The target is holo-[acyl-carrier-protein] synthase from Brockia lithotrophica, an enzyme that attaches a phosphopantetheine arm to acyl carrier protein. Its binding site here is largely a face of β-strands, hydrophobic in the middle and polar at one edge, which a 90-residue minibinder covers with its second and third helices.

The target sequence is: MHIPLAVVGIGVDIVDNRRISEILARKPKLVARLLAPCEREQFPDEPRRQGEFLAGRFALKEATAKALGTGIGGRLRFHDVRVFRTPSGAPLVELSPEARRRFPVLLYATLSHERNYSVAFVLALRIDGSGTSDEA

The starting binder is: MFERIRRRLEDRRAMRELDAYADRADAVLDRLERAEEGERLGLLKELGEELMGYVRVLQSGRVRNPRKALRYIIRLIAMMAKNNRIEAAR

Predicted structure:
Amino acid sequence: MHIPLAVVGIGVDIVDNRRISEILARKPKLVARLLAPCEREQFPDEPRRQGEFLAGRFALKEATAKALGTGIGGRLRFHDVRVFRTPSGAPLVELSPEARRRFPVLLYATLSHERNYSVAFVLALRIDGSGTSDEA
Amino acid sequence: MFERIRRRLEDRRAMRELDAYADRADAVLDRLERAEEGERLGLLKELGEELMGYVRVLQSGRVRNPRKALRYIIRLIAMMAKNNRIEAAR
């Protein structure tokens, strides 16, 4: 017996931390535009960490959209993709309830900080738990 | 009939493609462990290309039983997440 899983896609995104820092300096509202309320308590107080933090979140959210075969926009917004950390510190990516209904997926994610760049990989698998009709 | 034979041949070819992508992805991961700071971004881009190819084969519908391939890529992403967490904590 097995749960039917299928790959939906994989997304890779690379973000220049310095570009994010520059935007944040001019437009501090970027934090609220990228981070859903449930994510904002994670935002670091230390200014030199803020750019890399936001770049990582941006990269993970963009990679998630790529894995789902969409862009950030009408079907999937920045606040629909929520990023947390597991107890071990690894990234945990979750969809909002509305986005989860549209994209019933499991998400596996990794984030690497390479000097001035944040690199995200996101793997999306289809959850087939709502319908068991087509076992092959 | 001939349809079953064709599907098995397509499945075998797809599985060989997956093995090739996995071998190359594993080789990139080995290089990443030994990489200097300046080499890491390029290797991560290369890994991304191999994993995108791997996923394209899974998406093609040619693989009859994808469980082994799914376990591989899930384990790879999970392993990367552990290593990257260590780097991010610095």

All structures and binding effects are computed estimates and would need confirmation by experiment. Each round makes one substitution in the parent, the best binder so far, and contacts run from binder residues to target residues.

The predicted outcome of Ala88Ser is no real change in binding. Ala88, in helix 3, only grazes target His113, and serine finds no lasting partner. The parent is retained.

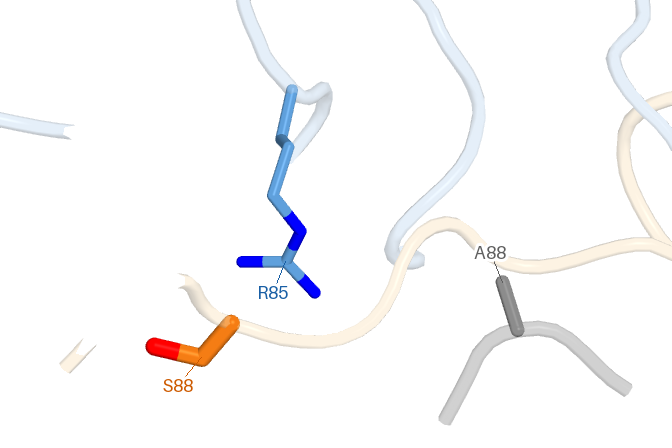
Ala88Ser near target Arg85, with the old side chain gray, the new one orange and target residues blue, as in all close-ups. The close-ups each come from a single predicted structure, whose polar contacts are dashed; some don't hold up in repeat predictions, and the text doesn't count them.

Following Glu37Gln, in helix 2, the complex shows essentially unchanged predicted binding. Glutamine still rests against target Arg115 but gives up the salt bridge, which suggests that this charge pair contributes little.

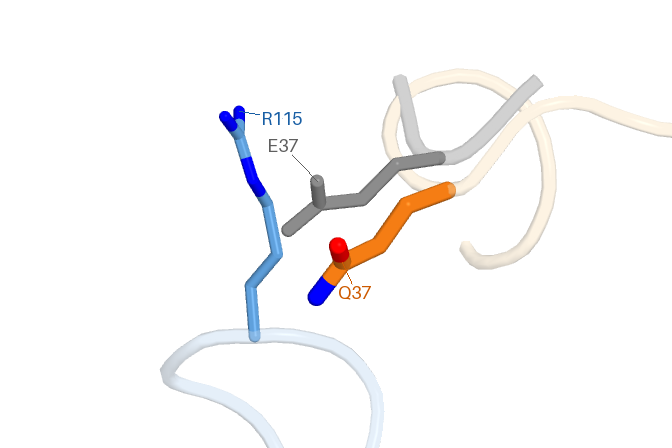
Glu37Gln with target Arg115.

If Leu58Gln is introduced, the predicted verdict is severe impairment. Leu58, in helix 2, packs against target Val7, whereas the variant cannot be placed confidently on the target. A polar amide is probably a poor partner for valine.

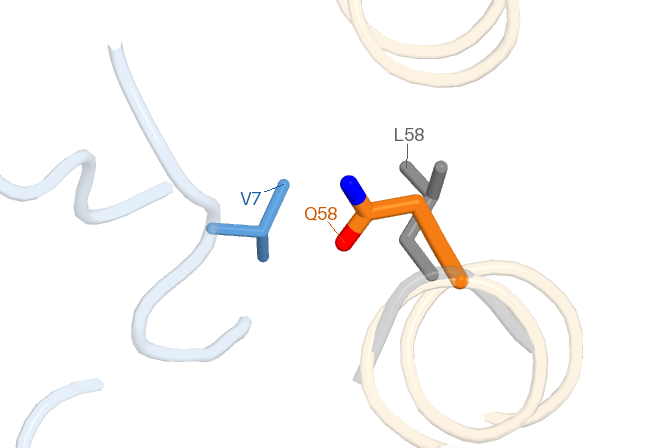
Leu58Gln with target Val7.

The computed outcome of Leu44Lys is binding much like the parent's. In helix 2, leucine touches target Glu114, Val119 and Phe121. Lysine gives up Phe121 but adds a hydrogen bond to Ser112 and a salt bridge to Glu114, while binder residues 80 and 81 lose backbone hydrogen bonds to target Thr110. Gains and losses may cancel.

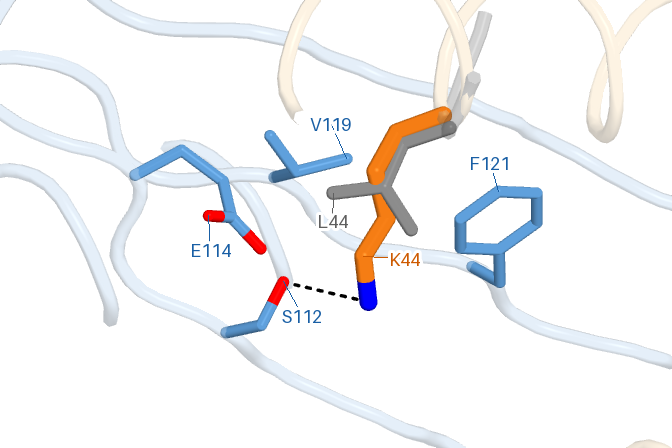
Leu44Lys with target Ser112, Glu114, Val119 and Phe121.

Following Leu58Asp, modelled binding is greatly impaired. As with glutamine, no reliable pose emerges, reinforcing the inference that target Val7 needs a nonpolar neighbour here.

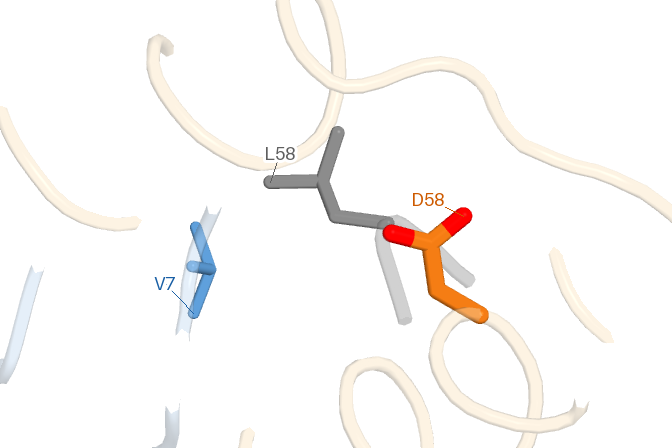
Leu58Asp with target Val7.

If Leu51Phe is introduced, binding is expected to weaken. Both side chains reach from helix 2 to target Ile10 and Phe121, so the contacts do not explain the loss, although the rigid ring may be too bulky.

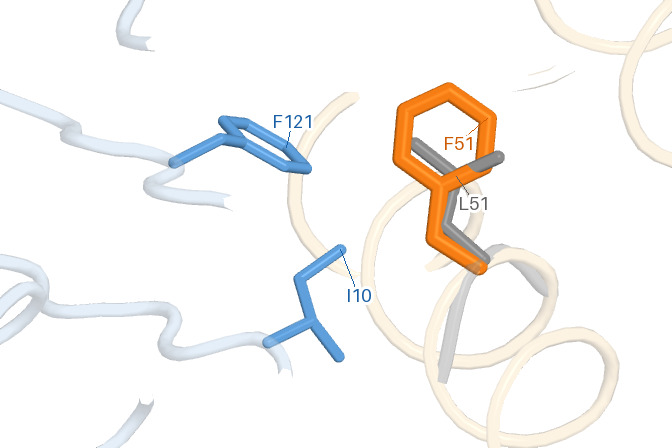
Leu51Phe with target Ile10 and Phe121.

The predicted outcome of Arg85Trp is a large loss of binding. The arginine, in helix 3, lies against target Ser88 and Gly89 and hydrogen-bonds to the Ser88 backbone. With tryptophan the pose is uncertain; this loop may suit a flexible donor better than a broad ring.

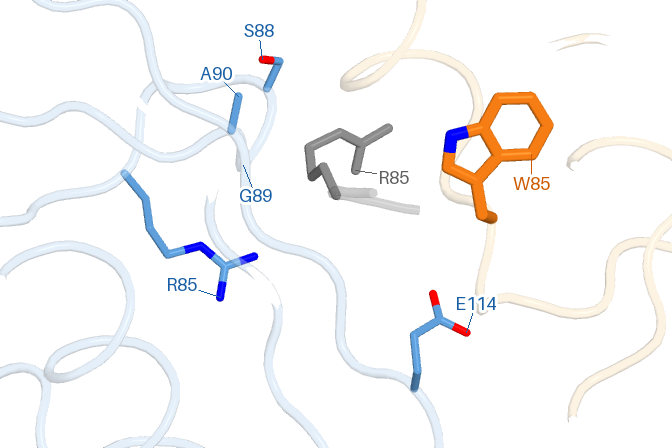
Arg85Trp, laid onto the parent's pose, with target Arg85, Ser88, Gly89, Ala90 and Glu114.

Following Met52Gln, the complex shows improved predicted binding. Methionine in helix 2 touches target Ile10, and glutamine reaches both Ile10 and Val12. Its methylenes plausibly supply the packing while its amide tolerates solvent. This variant becomes the parent.

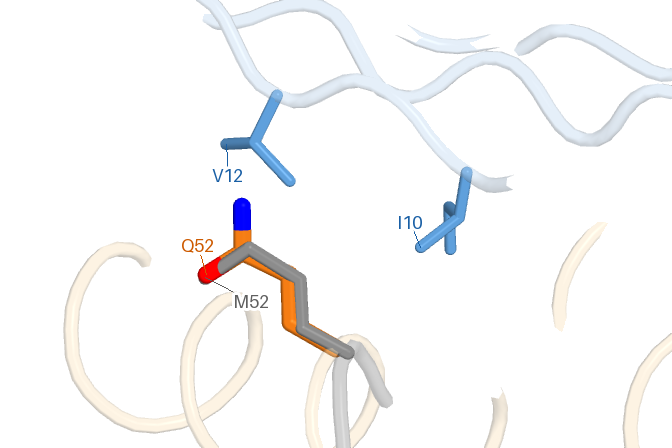
Met52Gln with target Ile10 and Val12.

If Leu76Ile is introduced, the computed verdict is impairment. Neither side chain makes steady contact with the target, though binder Ile86 loses its contact with target Arg85. The cause is unclear, but β-branching may disturb helix 3.

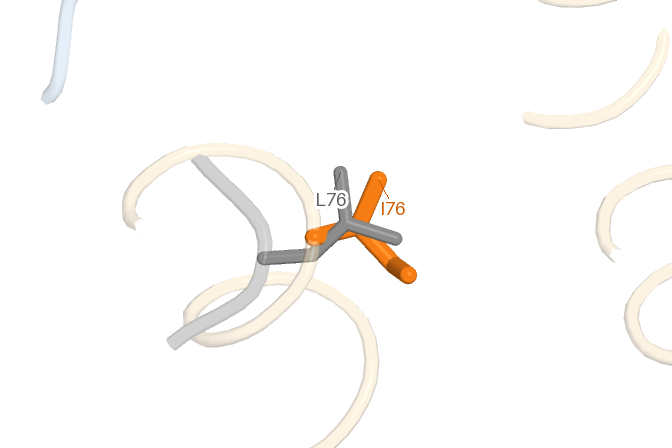
Leu76Ile, with no target residue near enough to be drawn.

The expected outcome of Arg40Tyr is much weaker binding. Tyrosine in helix 2 still touches target Glu114 but cannot form arginine's salt bridge. Binder Gln52 also loses target Val12, and new helix 3 contacts with target Thr110 and Leu111 apparently fail to compensate.

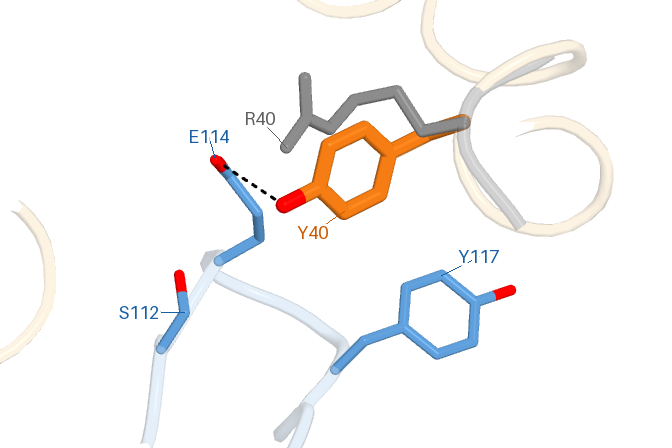
Arg40Tyr with target Ser112, Glu114 and Tyr117.

Following Asn84Arg, predicted binding is about the same. Asparagine in helix 3 rests on target Ser112, while arginine hydrogen-bonds to Ser112 and the Leu111 backbone and pairs with Glu114. Binder Ile86 meanwhile loses target Arg85, Gly89 and Pro91, perhaps offsetting the gain. Asn84 stays.

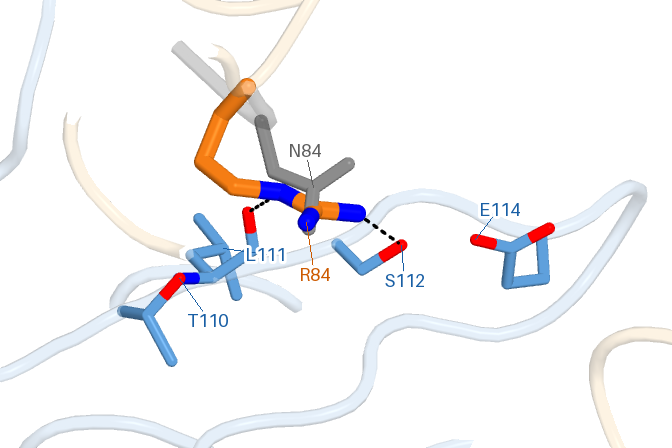
Asn84Arg with target Thr110, Leu111, Ser112 and Glu114.

If Ala78Arg is introduced, binding is predicted to improve. Alanine has no steady partner, but arginine extends from helix 3 to target Tyr108. Aromatic rings are good partners for its long, cationic side chain, which may explain the gain. Arg78 joins Gln52 in the parent.

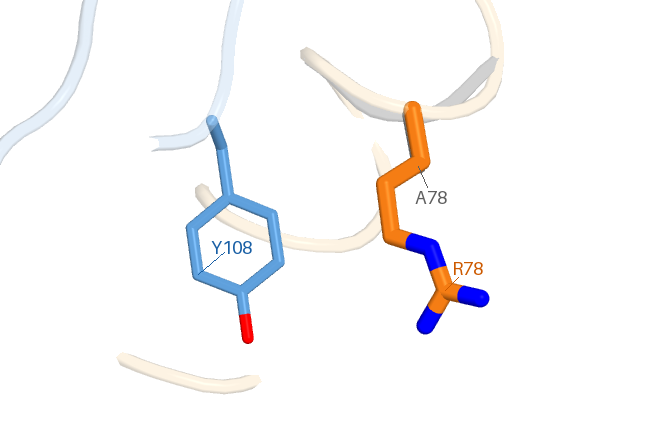
Ala78Arg with target Tyr108.

The modelled outcome of Arg90Trp is a large loss of binding. The binder's terminal arginine only brushes target Arg49, whereas tryptophan lodges among target Arg57, Leu60, Val83, Arg85, Pro91 and Leu111. Binder Leu70 shifts from target Val7 to Leu5, but the contacts offer no clear explanation, and extra packing evidently need not help.

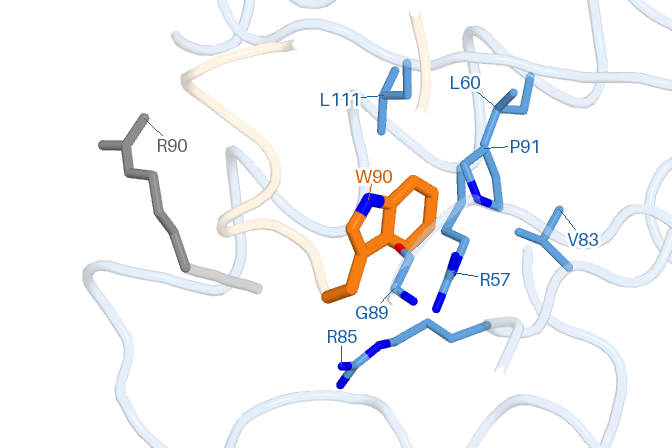
Arg90Trp with target Arg57, Leu60, Val83, Arg85, Gly89, Pro91 and Leu111.

Following Ile77Val, computed binding falls sharply. Isoleucine in helix 3 packs against target Tyr108, Ala109 and Leu123, while valine, one carbon smaller, scarcely reaches this surface. Binder Arg78 loses Tyr108, and the backbone hydrogen bonds to target Thr110 disappear, suggesting that isoleucine seats the helix.

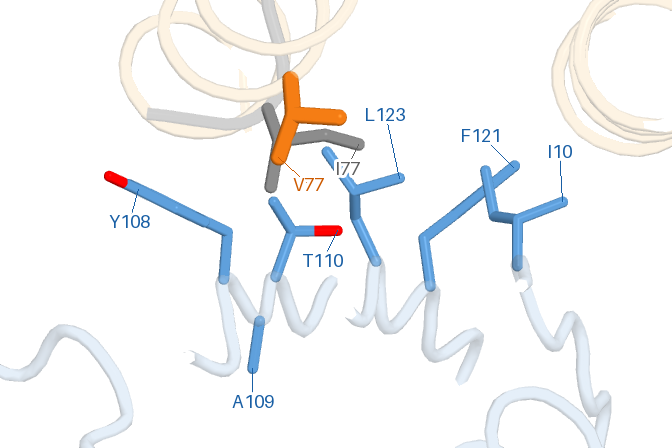
Ile77Val with target Ile10, Tyr108, Ala109, Thr110, Phe121 and Leu123.

If Val55Gly is introduced, the predicted verdict is strong impairment. Valine in helix 2 covers target Val7, Gly9 and Ile10, and glycine keeps only marginal contact. It probably leaves a cavity and loosens the helix.

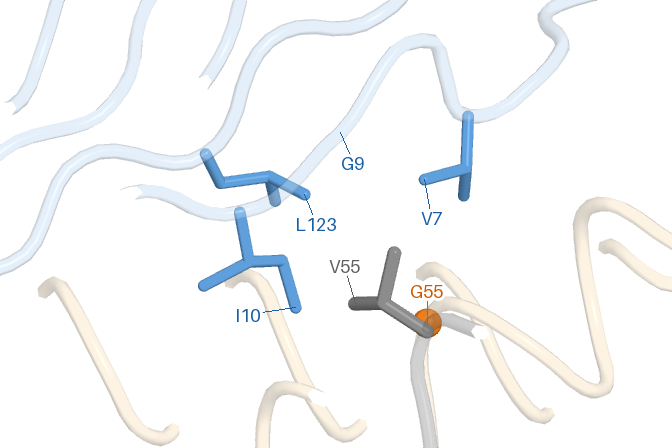
Val55Gly with target Val7, Gly9, Ile10 and Leu123.

The predicted outcome of Leu70Gln is a large gain in binding. Leucine in helix 3 touches target Val7; glutamine instead lies against Pro4 and Leu5 and hydrogen-bonds to the Leu5 backbone, plausibly satisfying an exposed strand edge. The pose shifts as well, so the benefit may be distributed. Binder Glu37 gains a hydrogen bond to the target Arg115 backbone, while binder Arg40 loses its salt bridge and Leu51 leaves target Phe121. Gln70 is carried forward.

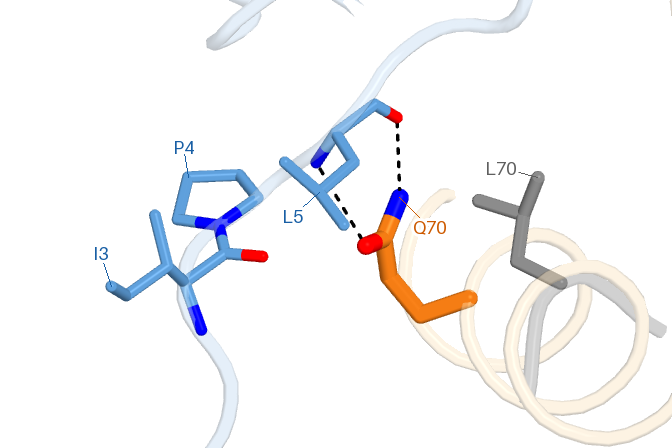
Leu70Gln with target Ile3, Pro4 and Leu5.

Following Asn84Glu, the complex shows greatly impaired predicted binding. In the shifted parent, asparagine hydrogen-bonds to target Thr110 and the Ala109 backbone. Glutamate bonds to Ser112 instead, close to the like-charged target Glu114, and the pose moves again. Since arginine was tolerated in an earlier parent, charge repulsion and the lack of a side-chain donor are likelier causes than length.

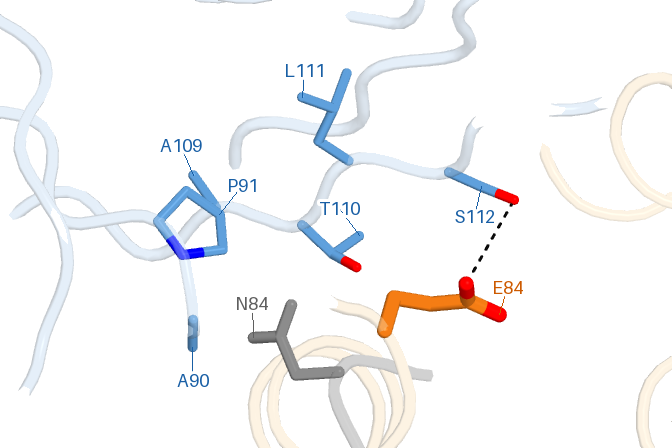
Asn84Glu with target Ala90, Pro91, Ala109, Thr110, Leu111 and Ser112.

If Leu51Ala is introduced, no real change in binding is expected. Leucine here packs only against target Ile10, which alanine just grazes. Position 51 seems to tolerate shrinking in this pose better than it tolerated enlargement earlier. Leu51 stays.

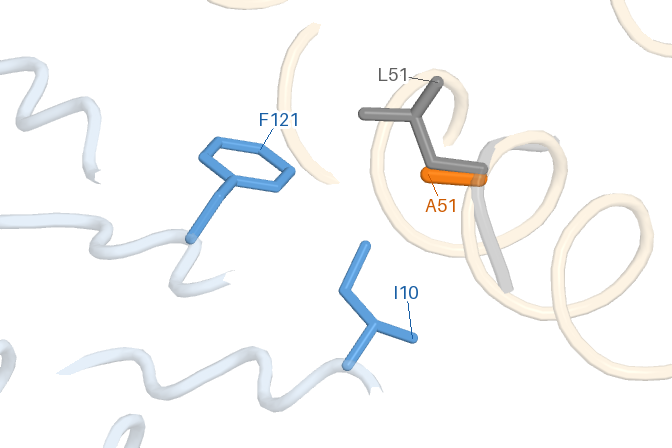
Leu51Ala with target Ile10 and Phe121.

The computed outcome of Asn83His is no appreciable change in binding. Histidine preserves asparagine's hydrogen bonds from helix 3 to target Thr110 and Ser112. It also touches target Phe121, which binder Leu44 loses, so the exchange appears even and the parent stands.

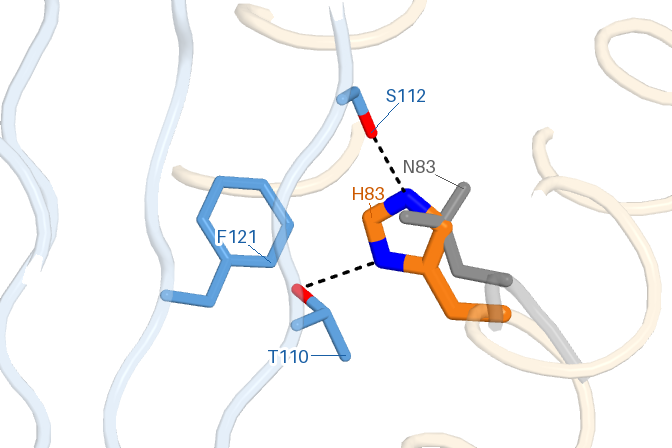
Asn83His with target Thr110, Ser112 and Phe121.

The best design is therefore Met52Gln/Leu70Gln/Ala78Arg, which has a confidently modelled interface and is predicted to bind far better than the starting binder.

Its sequence is: MFERIRRRLEDRRAMRELDAYADRADAVLDRLERAEEGERLGLLKELGEELQGYVRVLQSGRVRNPRKAQRYIIRLIRMMAKNNRIEAAR

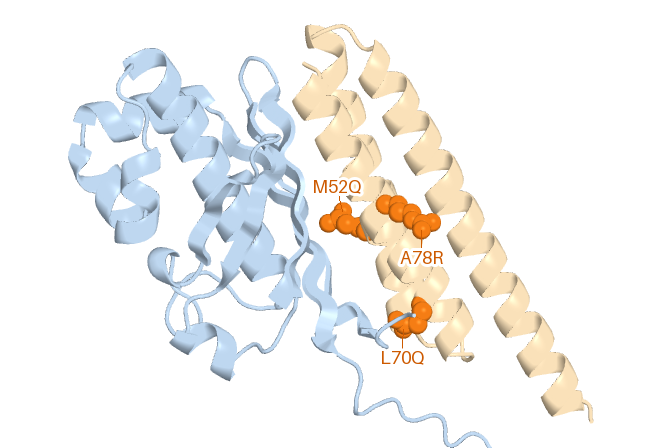
The final complex, with the target pale blue, the binder pale orange and the substituted side chains as orange spheres.

For this target, the predictions favor a closely fitted hydrophobic centre. Binder Val55 and Leu58 cover the strand bearing target Val7, Ile77 meets target Tyr108, and Met80 spans the surface around target Phe121 and Leu123, although position 80 was never varied. Shrinking 55 or 77, making 58 polar or putting a ring at 51 is disfavored.

Around this centre, the predictions favor long polar side chains: glutamine at 52 beside target Ile10 and Val12, glutamine at 70 for the target Leu5 backbone, and arginine at 78, though its Tyr108 contact does not persist in the final pose. Positions 83 and 84 suit hydrogen-bond donors near target Thr110 and Ser112. Best avoided are negative charge at 84, β-branching at 76, and large aromatics in place of the binder arginines at 40, 85 and 90.